Biochemist: The binder covers a helix, a neighboring strand and the loop between them on a class I SAM-dependent methyltransferase from Thermococcus.

The target: MSLEELYSYLRGYMDPGSETARKRYMALKAFFNWTVKKTLLPDGRRLRILDLCAGTGIAGAALLEVLKEWGVEASLTLVDKRKEDILKVESWLSGEGEVYGAVMDCLDDLSKLGEFDVALMWGYTMAHFDPYQAADLFANVSRVLTPSGVFMIEEMDRFGTFFYRGAYREIVPEVKGENYTVVSLDEGYDPLRGVILRSYYRLPGSEKIGEIETRYWDLAGLAGMGKLVFEKVKIIPRKEHGNVEVGDILYFREPKTQRA

The starting nanobody, numbered sequentially: QVQLQESGGGLVQAGDSLRLSCTTSGSILNILTTGWFRQAPGEEREFGASISWTGRTRYADSVKGRFTISRDNAKNTVYLQMNSLKAEDTAVYYCAATNSVRSRDARYYQYWGQGTQVTVSS

Predicted complex (target, then binder):
Amino acid sequence: MSLEELYSYLRGYMDPGSETARKRYMALKAFFNWTVKKTLLPDGRRLRILDLCAGTGIAGAALLEVLKEWGVEASLTLVDKRKEDILKVESWLSGEGEVYGAVMDCLDDLSKLGEFDVALMWGYTMAHFDPYQAADLFANVSRVLTPSGVFMIEEMDRFGTFFYRGAYREIVPEVKGENYTVVSLDEGYDPLRGVILRSYYRLPGSEKIGEIETRYWDLAGLAGMGKLVFEKVKIIPRKEHGNVEVGDILYFREPKTQRA
Amino acid sequence: QVQLQESGGGLVQAGDSLRLSCTTSGSILNILTTGWFRQAPGEEREFGASISWTGRTRYADSVKGRFTISRDNAKNTVYLQMNSLKAEDTAVYYCAATNSVRSRDARYYQYWGQGTQVTVSS
Repeated sequence: MSLEELYSYLRGYMDPGSETARKRYMALKAFFNWTVKKTLLPDGRRLRILDLCAGTGIAGAALLEVLKEWGVEASLTLVDKRKEDILKVESWLSGEGEVYGAVMDCLDDLSKLGEFDVALMWGYTMAHFDPYQAADLFANVSRVLTPSGVFMIEEMDRFGTFFYRGAYREIVPEVKGENYTVVSLDEGYDPLRGVILRSYYRLPGSEKIGEIETRYWDLAGLAGMGKLVFEKVKIIPRKEHGNVEVGDILYFREPKTQRA
Repeated sequence: QVQLQESGGGLVQAGDSLRLSCTTSGSILNILTTGWFRQAPGEEREFGASISWTGRTRYADSVKGRFTISRDNAKNTVYLQMNSLKAEDTAVYYCAATNSVRSRDARYYQYWGQGTQVTVSS
């Protein structure tokens, strides 16, 4: 079982033909419309969007379509390891447009992609990064944003939810499909990297489909890491933006100067 | 650094068939779409057909039903099968490649072949 196959079980299938995925897409459009109304994006009539770990590009596509509705010219570049998922972005979009794909790891050097005004990391994906990887990610993103650039991450406070409020479980049903359930099991904690190893099984039966290291970030910890490379940092909780279908937002802007 | 090489052009009679080939070499990992464009003398390049890495195809209305685009990923080759050729199909045919997931517009294509002449006599 490849790591990419395991991730397809875990991401909650975001196929554009799925009713669940289309409901989420509409919620994302509403959220991004809110960000335009609140002037949270860089000024200008033309914005270049970078969608990191994009999957099918649901978030980048939603922002691109909203900007079009506001009369703002925009381009979208999707970064993901899975070429076939990148190609599904077309199903979110209406008409022709500047939409590009980069088949690569988002932790790799992004500078070859050019410069961007808005970067996105959507879908609660920071749990897949330990603190060293998160530091690299923030540095990589800051290097490819304009001086007025914005980076937004959709997340939740996992430490608060799972450990402070006690929702952590040794066994977790992660995905319920038509004829199967994927469960995860705690296999141990690595204090040197700050991750819990979780193994994944498909039921009925007991087929092990993979293992993932998971870090239960608090929002403040992620915001603090971004503060090292961004001048302005804000956490926008769900209560503030009001969209129950969208997570808390880590909002970073103005990359610090002088990156070598 | 992507290179495209067309082959298979030539002179044919109206009603005949012809198959063009486009072989891609170099740094092809990020090539998501390969297309065929054509240019008649004194005209701008016109979209003909495109195919994504996963096999999704698109056609201009003028060639739909007569042309078929296909790909062989093992050979890094894209084919344009042109059937029921007409005098209006006379043009230089260009293979092009892009990292765009959707493009019928030549401006989104970064890599171009040198072209192969197709001439259809009546």

Where do they meet?

Structural biologist: The nanobody's CDR1 lies by target Lys83 and Val103, CDR2 faces Leu87 and Glu90 on the helix, and CDR3 follows the strand around Val99. Every structure and outcome here is computed, with no binder made or measured.

Biochemist: In the first round, does Tyr108Trp give the target a stronger partner?

Structural biologist: No, a weaker one is predicted. Tyr108, in CDR3, rests against target Glu98, and with tryptophan the complex cannot be placed reliably. The larger ring may not fit there.

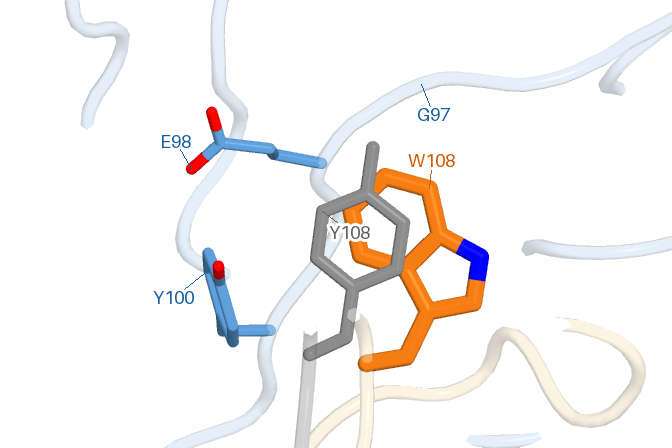
Tyr108Trp near target Gly97, Glu98 and Tyr100, with the old side chain gray, the new one orange and target residues blue. These views use one predicted model apiece and draw its polar contacts as dashes; the discussion ignores those that don't recur across predictions.

Biochemist: Does Ser52Ile improve affinity?

Structural biologist: No, predicted affinity drops sharply. Ser52, in CDR2, only grazes target Leu87, and isoleucine leaves the binding position uncertain. There is probably little room for a branched side chain.

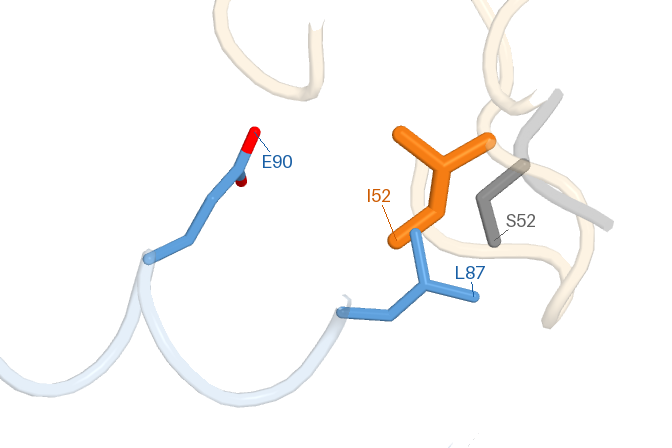
Ser52Ile near target Leu87 and Glu90.

Biochemist: Is Ser52Gly + Arg56Lys + Asn99Asp + Tyr108Gly predicted to strengthen or weaken binding?

Structural biologist: To weaken it greatly, with no dependable model of the complex. In the starting design, Arg56 forms a salt bridge with target Glu90, and Asn99 lies against target Tyr100 while pairing backbones with Gly101. The contacts of binder Ser52 and Tyr108 are also at stake, so no single mutation can be blamed.

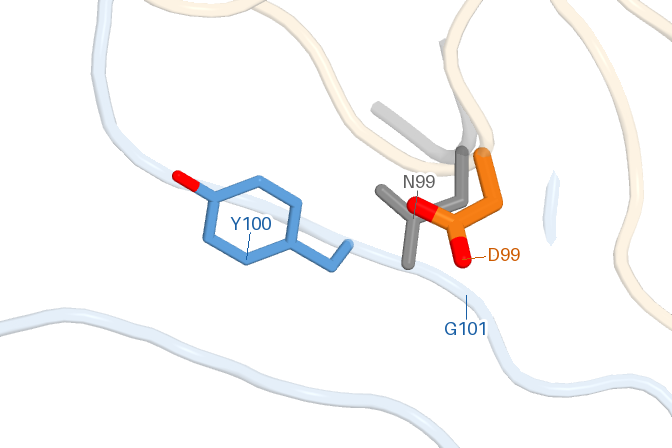
Asn99Asp, laid onto the earlier design's pose, near target Tyr100 and Gly101.

Biochemist: Would Trp53Tyr bind less well?

Structural biologist: No, it is expected to bind better, and becomes the working design. Tryptophan at this CDR2 position leans on target Lys83. Tyrosine reaches Leu87 too, so the smaller ring may sit better along the helix. That comes despite binder Val101 losing Leu87 and binder Arg102 nearing the like charge of target Lys68.

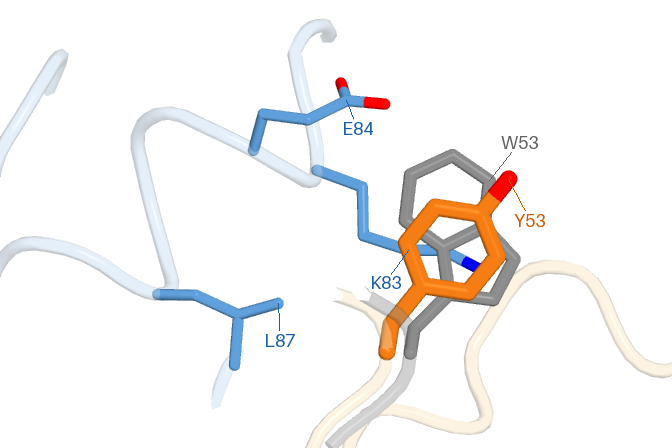
Trp53Tyr near target Lys83, Glu84 and Leu87.

Biochemist: Your call on Thr54Leu: keep, cut or indifferent?

Structural biologist: Indifferent; predicted binding is flat, so threonine stays. In CDR2 it touches target Glu84, and leucine adds Leu87. An extra hydrophobic contact need not bring a gain.

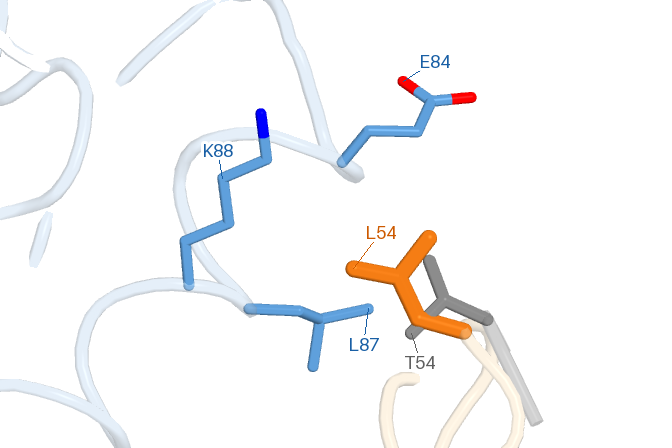
Thr54Leu near target Glu84, Leu87 and Lys88.

Biochemist: Does Arg104Thr make a stronger partner than the working design?

Structural biologist: No, an equivalent one in the prediction, and it is not adopted here. This CDR3 arginine now has no stable contact, and threonine just brushes target Glu96. Binder Val101 meanwhile trades target Glu90 for Leu87.

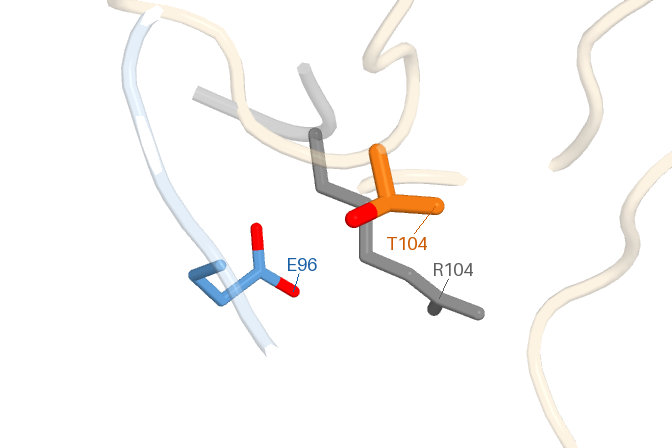
Arg104Thr near target Glu96.

Biochemist: Does affinity improve with Ile28Thr + Ser100Arg + Arg104Thr + Tyr108Asp?

Structural biologist: Yes, predicted affinity improves, and all four enter the working design. Binder Ser100 hydrogen-bonds to the backbone of target Val99. Arginine bonds to that of Gly97 instead, keeps the contact with target Tyr100 and adds Glu98, plausibly a good neighbor for a positive charge.

In the binder, Asp108 gives up Glu98, Thr28 skims Lys83 as isoleucine did, and Thr104 brushes Glu96. Arg102 leaves target Lys68 and Leu93. Arg104Thr alone was neutral, but the credit cannot be assigned further.

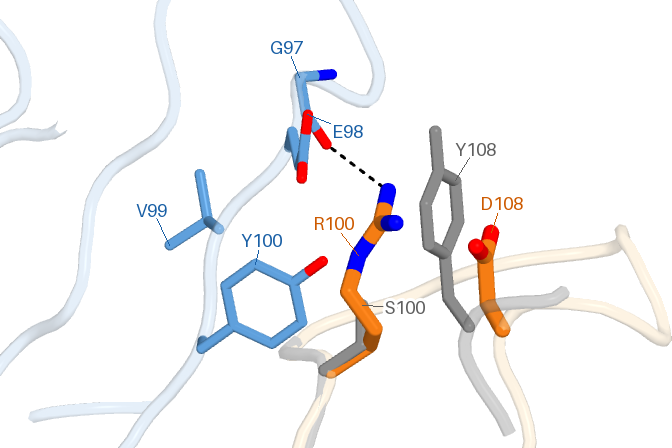
Ser100Arg and Tyr108Asp near target Gly97, Glu98, Val99 and Tyr100.

Biochemist: Should Leu29Ile strengthen or weaken binding?

Structural biologist: Neither; predicted binding stays about the same, and leucine remains. Both isomers at this CDR1 position touch target Val103 and make a backbone hydrogen bond to Lys83.

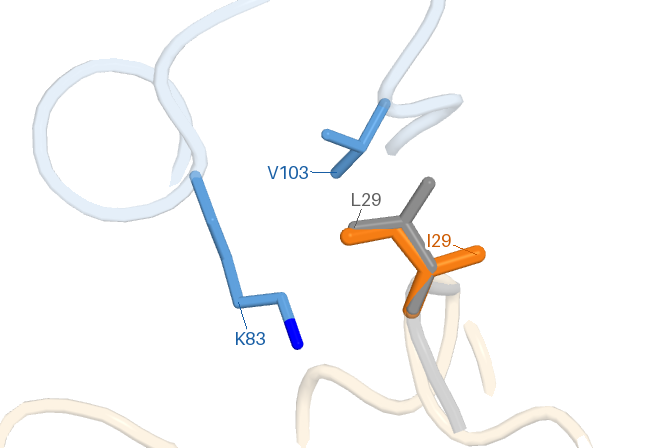
Leu29Ile near target Lys83 and Val103.

Biochemist: Would Arg56His bind less well than the working design?

Structural biologist: No, about as well by prediction, so arginine stays. From CDR2 it lies against target Glu90 and forms a salt bridge, whereas histidine hardly reaches it. That bridge seems dispensable, perhaps because water competes for exposed charges.

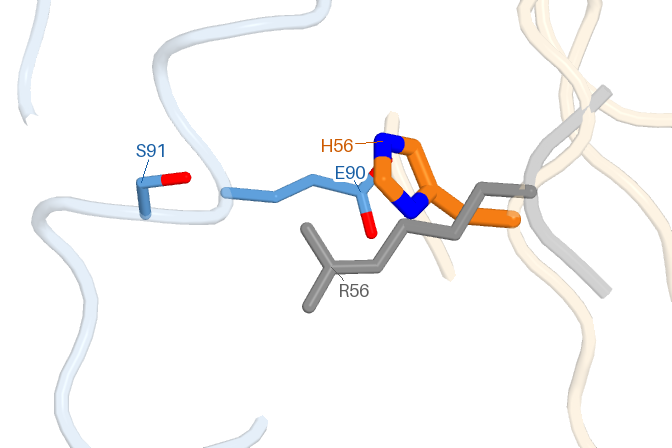
Arg56His near target Glu90 and Ser91.

Biochemist: Keep or cut Thr28Glu + Asn30Leu + Arg56Leu + Val101Leu?

Structural biologist: Cut; predicted binding is far worse, and no convincing arrangement emerges. In the working design, Thr28 skims target Lys83, Asn30 hydrogen-bonds to the backbone of Val103, and Arg56 bridges to Glu90. Binder Val101 nestles against Val89 and Val99, pairing backbones with the latter. Leucine might forfeit Asn30's bond or crowd Val101's site, but this round separates nothing.

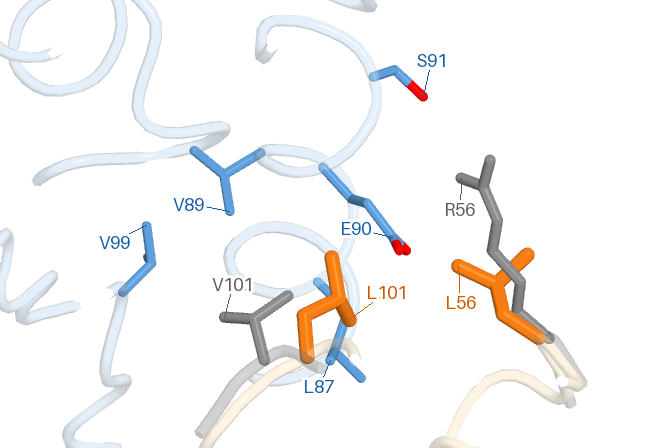
Val101Leu and Arg56Leu, laid onto the earlier design's pose, near target Leu87, Val89, Glu90, Ser91 and Val99.

Biochemist: Does Leu29Val offer the target a stronger partner?

Structural biologist: Yes, a stronger one is predicted, and valine joins the working design. It keeps leucine's backbone bond to target Lys83 and its contact with Val103, so the contacts do not explain the gain.

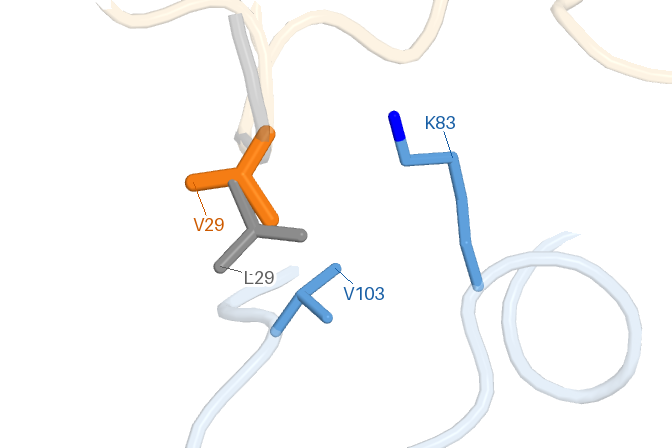
Leu29Val near target Lys83 and Val103.

Biochemist: Does Arg58Tyr raise affinity?

Structural biologist: Yes, computed affinity rises, and it is carried forward. Arg58, in CDR2, began with a salt bridge to target Glu90 but by now has no lasting contact. Tyrosine both lies against Glu90 and hydrogen-bonds to it, perhaps because a rigid ring holds its donor in place. Binder Arg102 loses its own bridge to Glu90 but meets Glu96, to which Thr104 gains a backbone hydrogen bond.

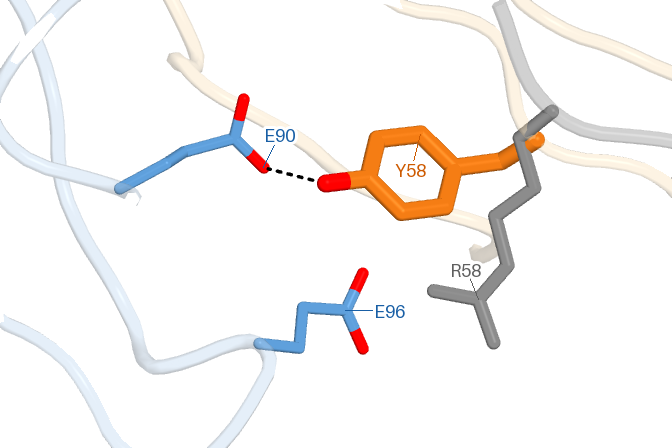
Arg58Tyr near target Glu90 and Glu96.

Biochemist: Is Ser103Arg expected to strengthen or weaken binding?

Structural biologist: To weaken it severely. Ser103, in CDR3, makes a backbone hydrogen bond to target Glu96, and with arginine the complex cannot be modelled with confidence. Despite the acidic neighbor, a long side chain may disturb how the loops meet.

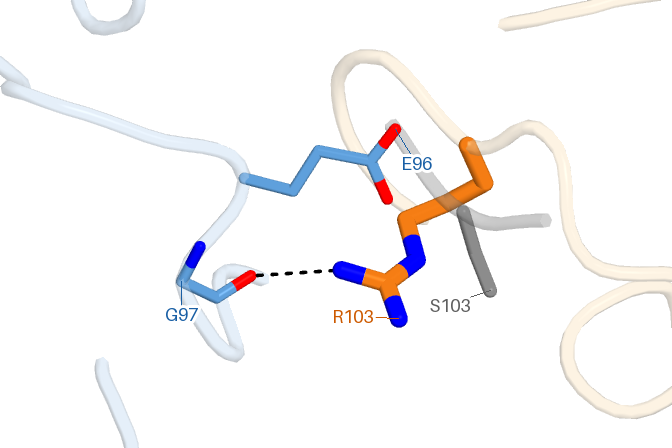
Ser103Arg near target Glu96 and Gly97.

Biochemist: Would Val29Ile bind less well?

Structural biologist: No, it is predicted to bind about as well, so valine stays. The contacts with target Lys83 and Val103 persist. Isoleucine comes out level with both leucine and valine, which argues against a strict size rule.

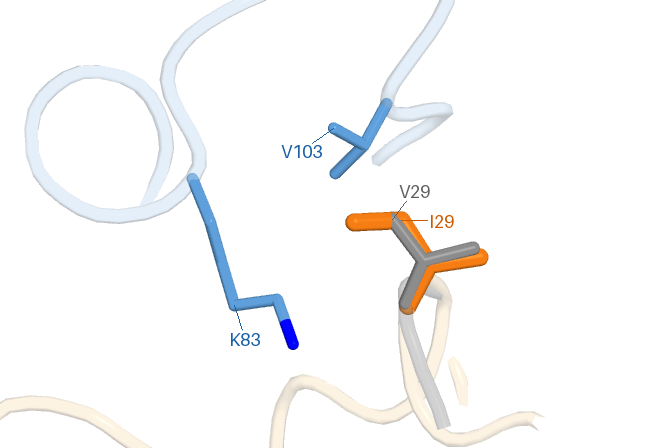
Val29Ile near target Lys83 and Val103.

Biochemist: Which design is best overall?

Structural biologist: The one carrying Ile28Thr + Leu29Val + Trp53Tyr + Arg58Tyr + Ser100Arg + Arg104Thr + Tyr108Asp. It is predicted to bind far better than the start, with a confidently modelled interface.

Its sequence: QVQLQESGGGLVQAGDSLRLSCTTSGSTVNILTTGWFRQAPGEEREFGASISYTGRTYYADSVKGRFTISRDNAKNTVYLQMNSLKAEDTAVYYCAATNRVRSTDARDYQYWGQGTQVTVSS

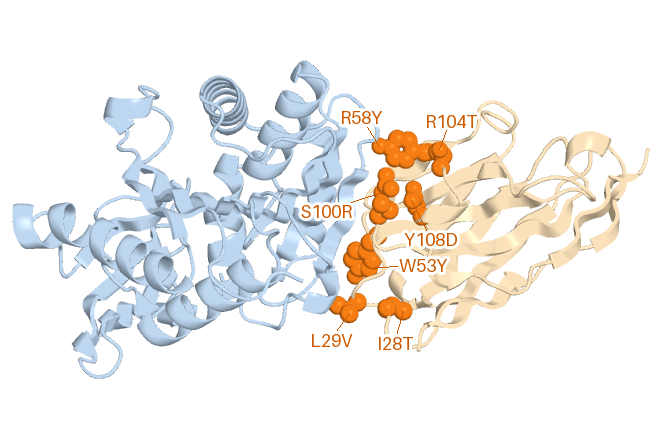
The whole final complex, with the target pale blue, the binder pale orange and side chains that differ from the start as orange spheres.

Biochemist: So what does this target want from a binder?

Structural biologist: Along the helix, the predictions favor tyrosine at binder position 53, against target Lys83 and Leu87, and at 58, hydrogen-bonded to Glu90. CDR1 holds Lys83 through its backbone, with an aliphatic residue such as valine at 29 and Asn30 both meeting target Val103.

In CDR3, binder Asn99 and Val101 pair backbones with the target strand, while Ser103 and Thr104 make backbone bonds to Glu96. Arginine at 100 appears to suit target Glu98 and Tyr100, though it is never tried alone.

Binder positions 54 and 56 tolerate some change, and salt bridges to Glu90 seem optional. The predictions disfavor added bulk in the form of isoleucine at 52, arginine at 103 or tryptophan at 108.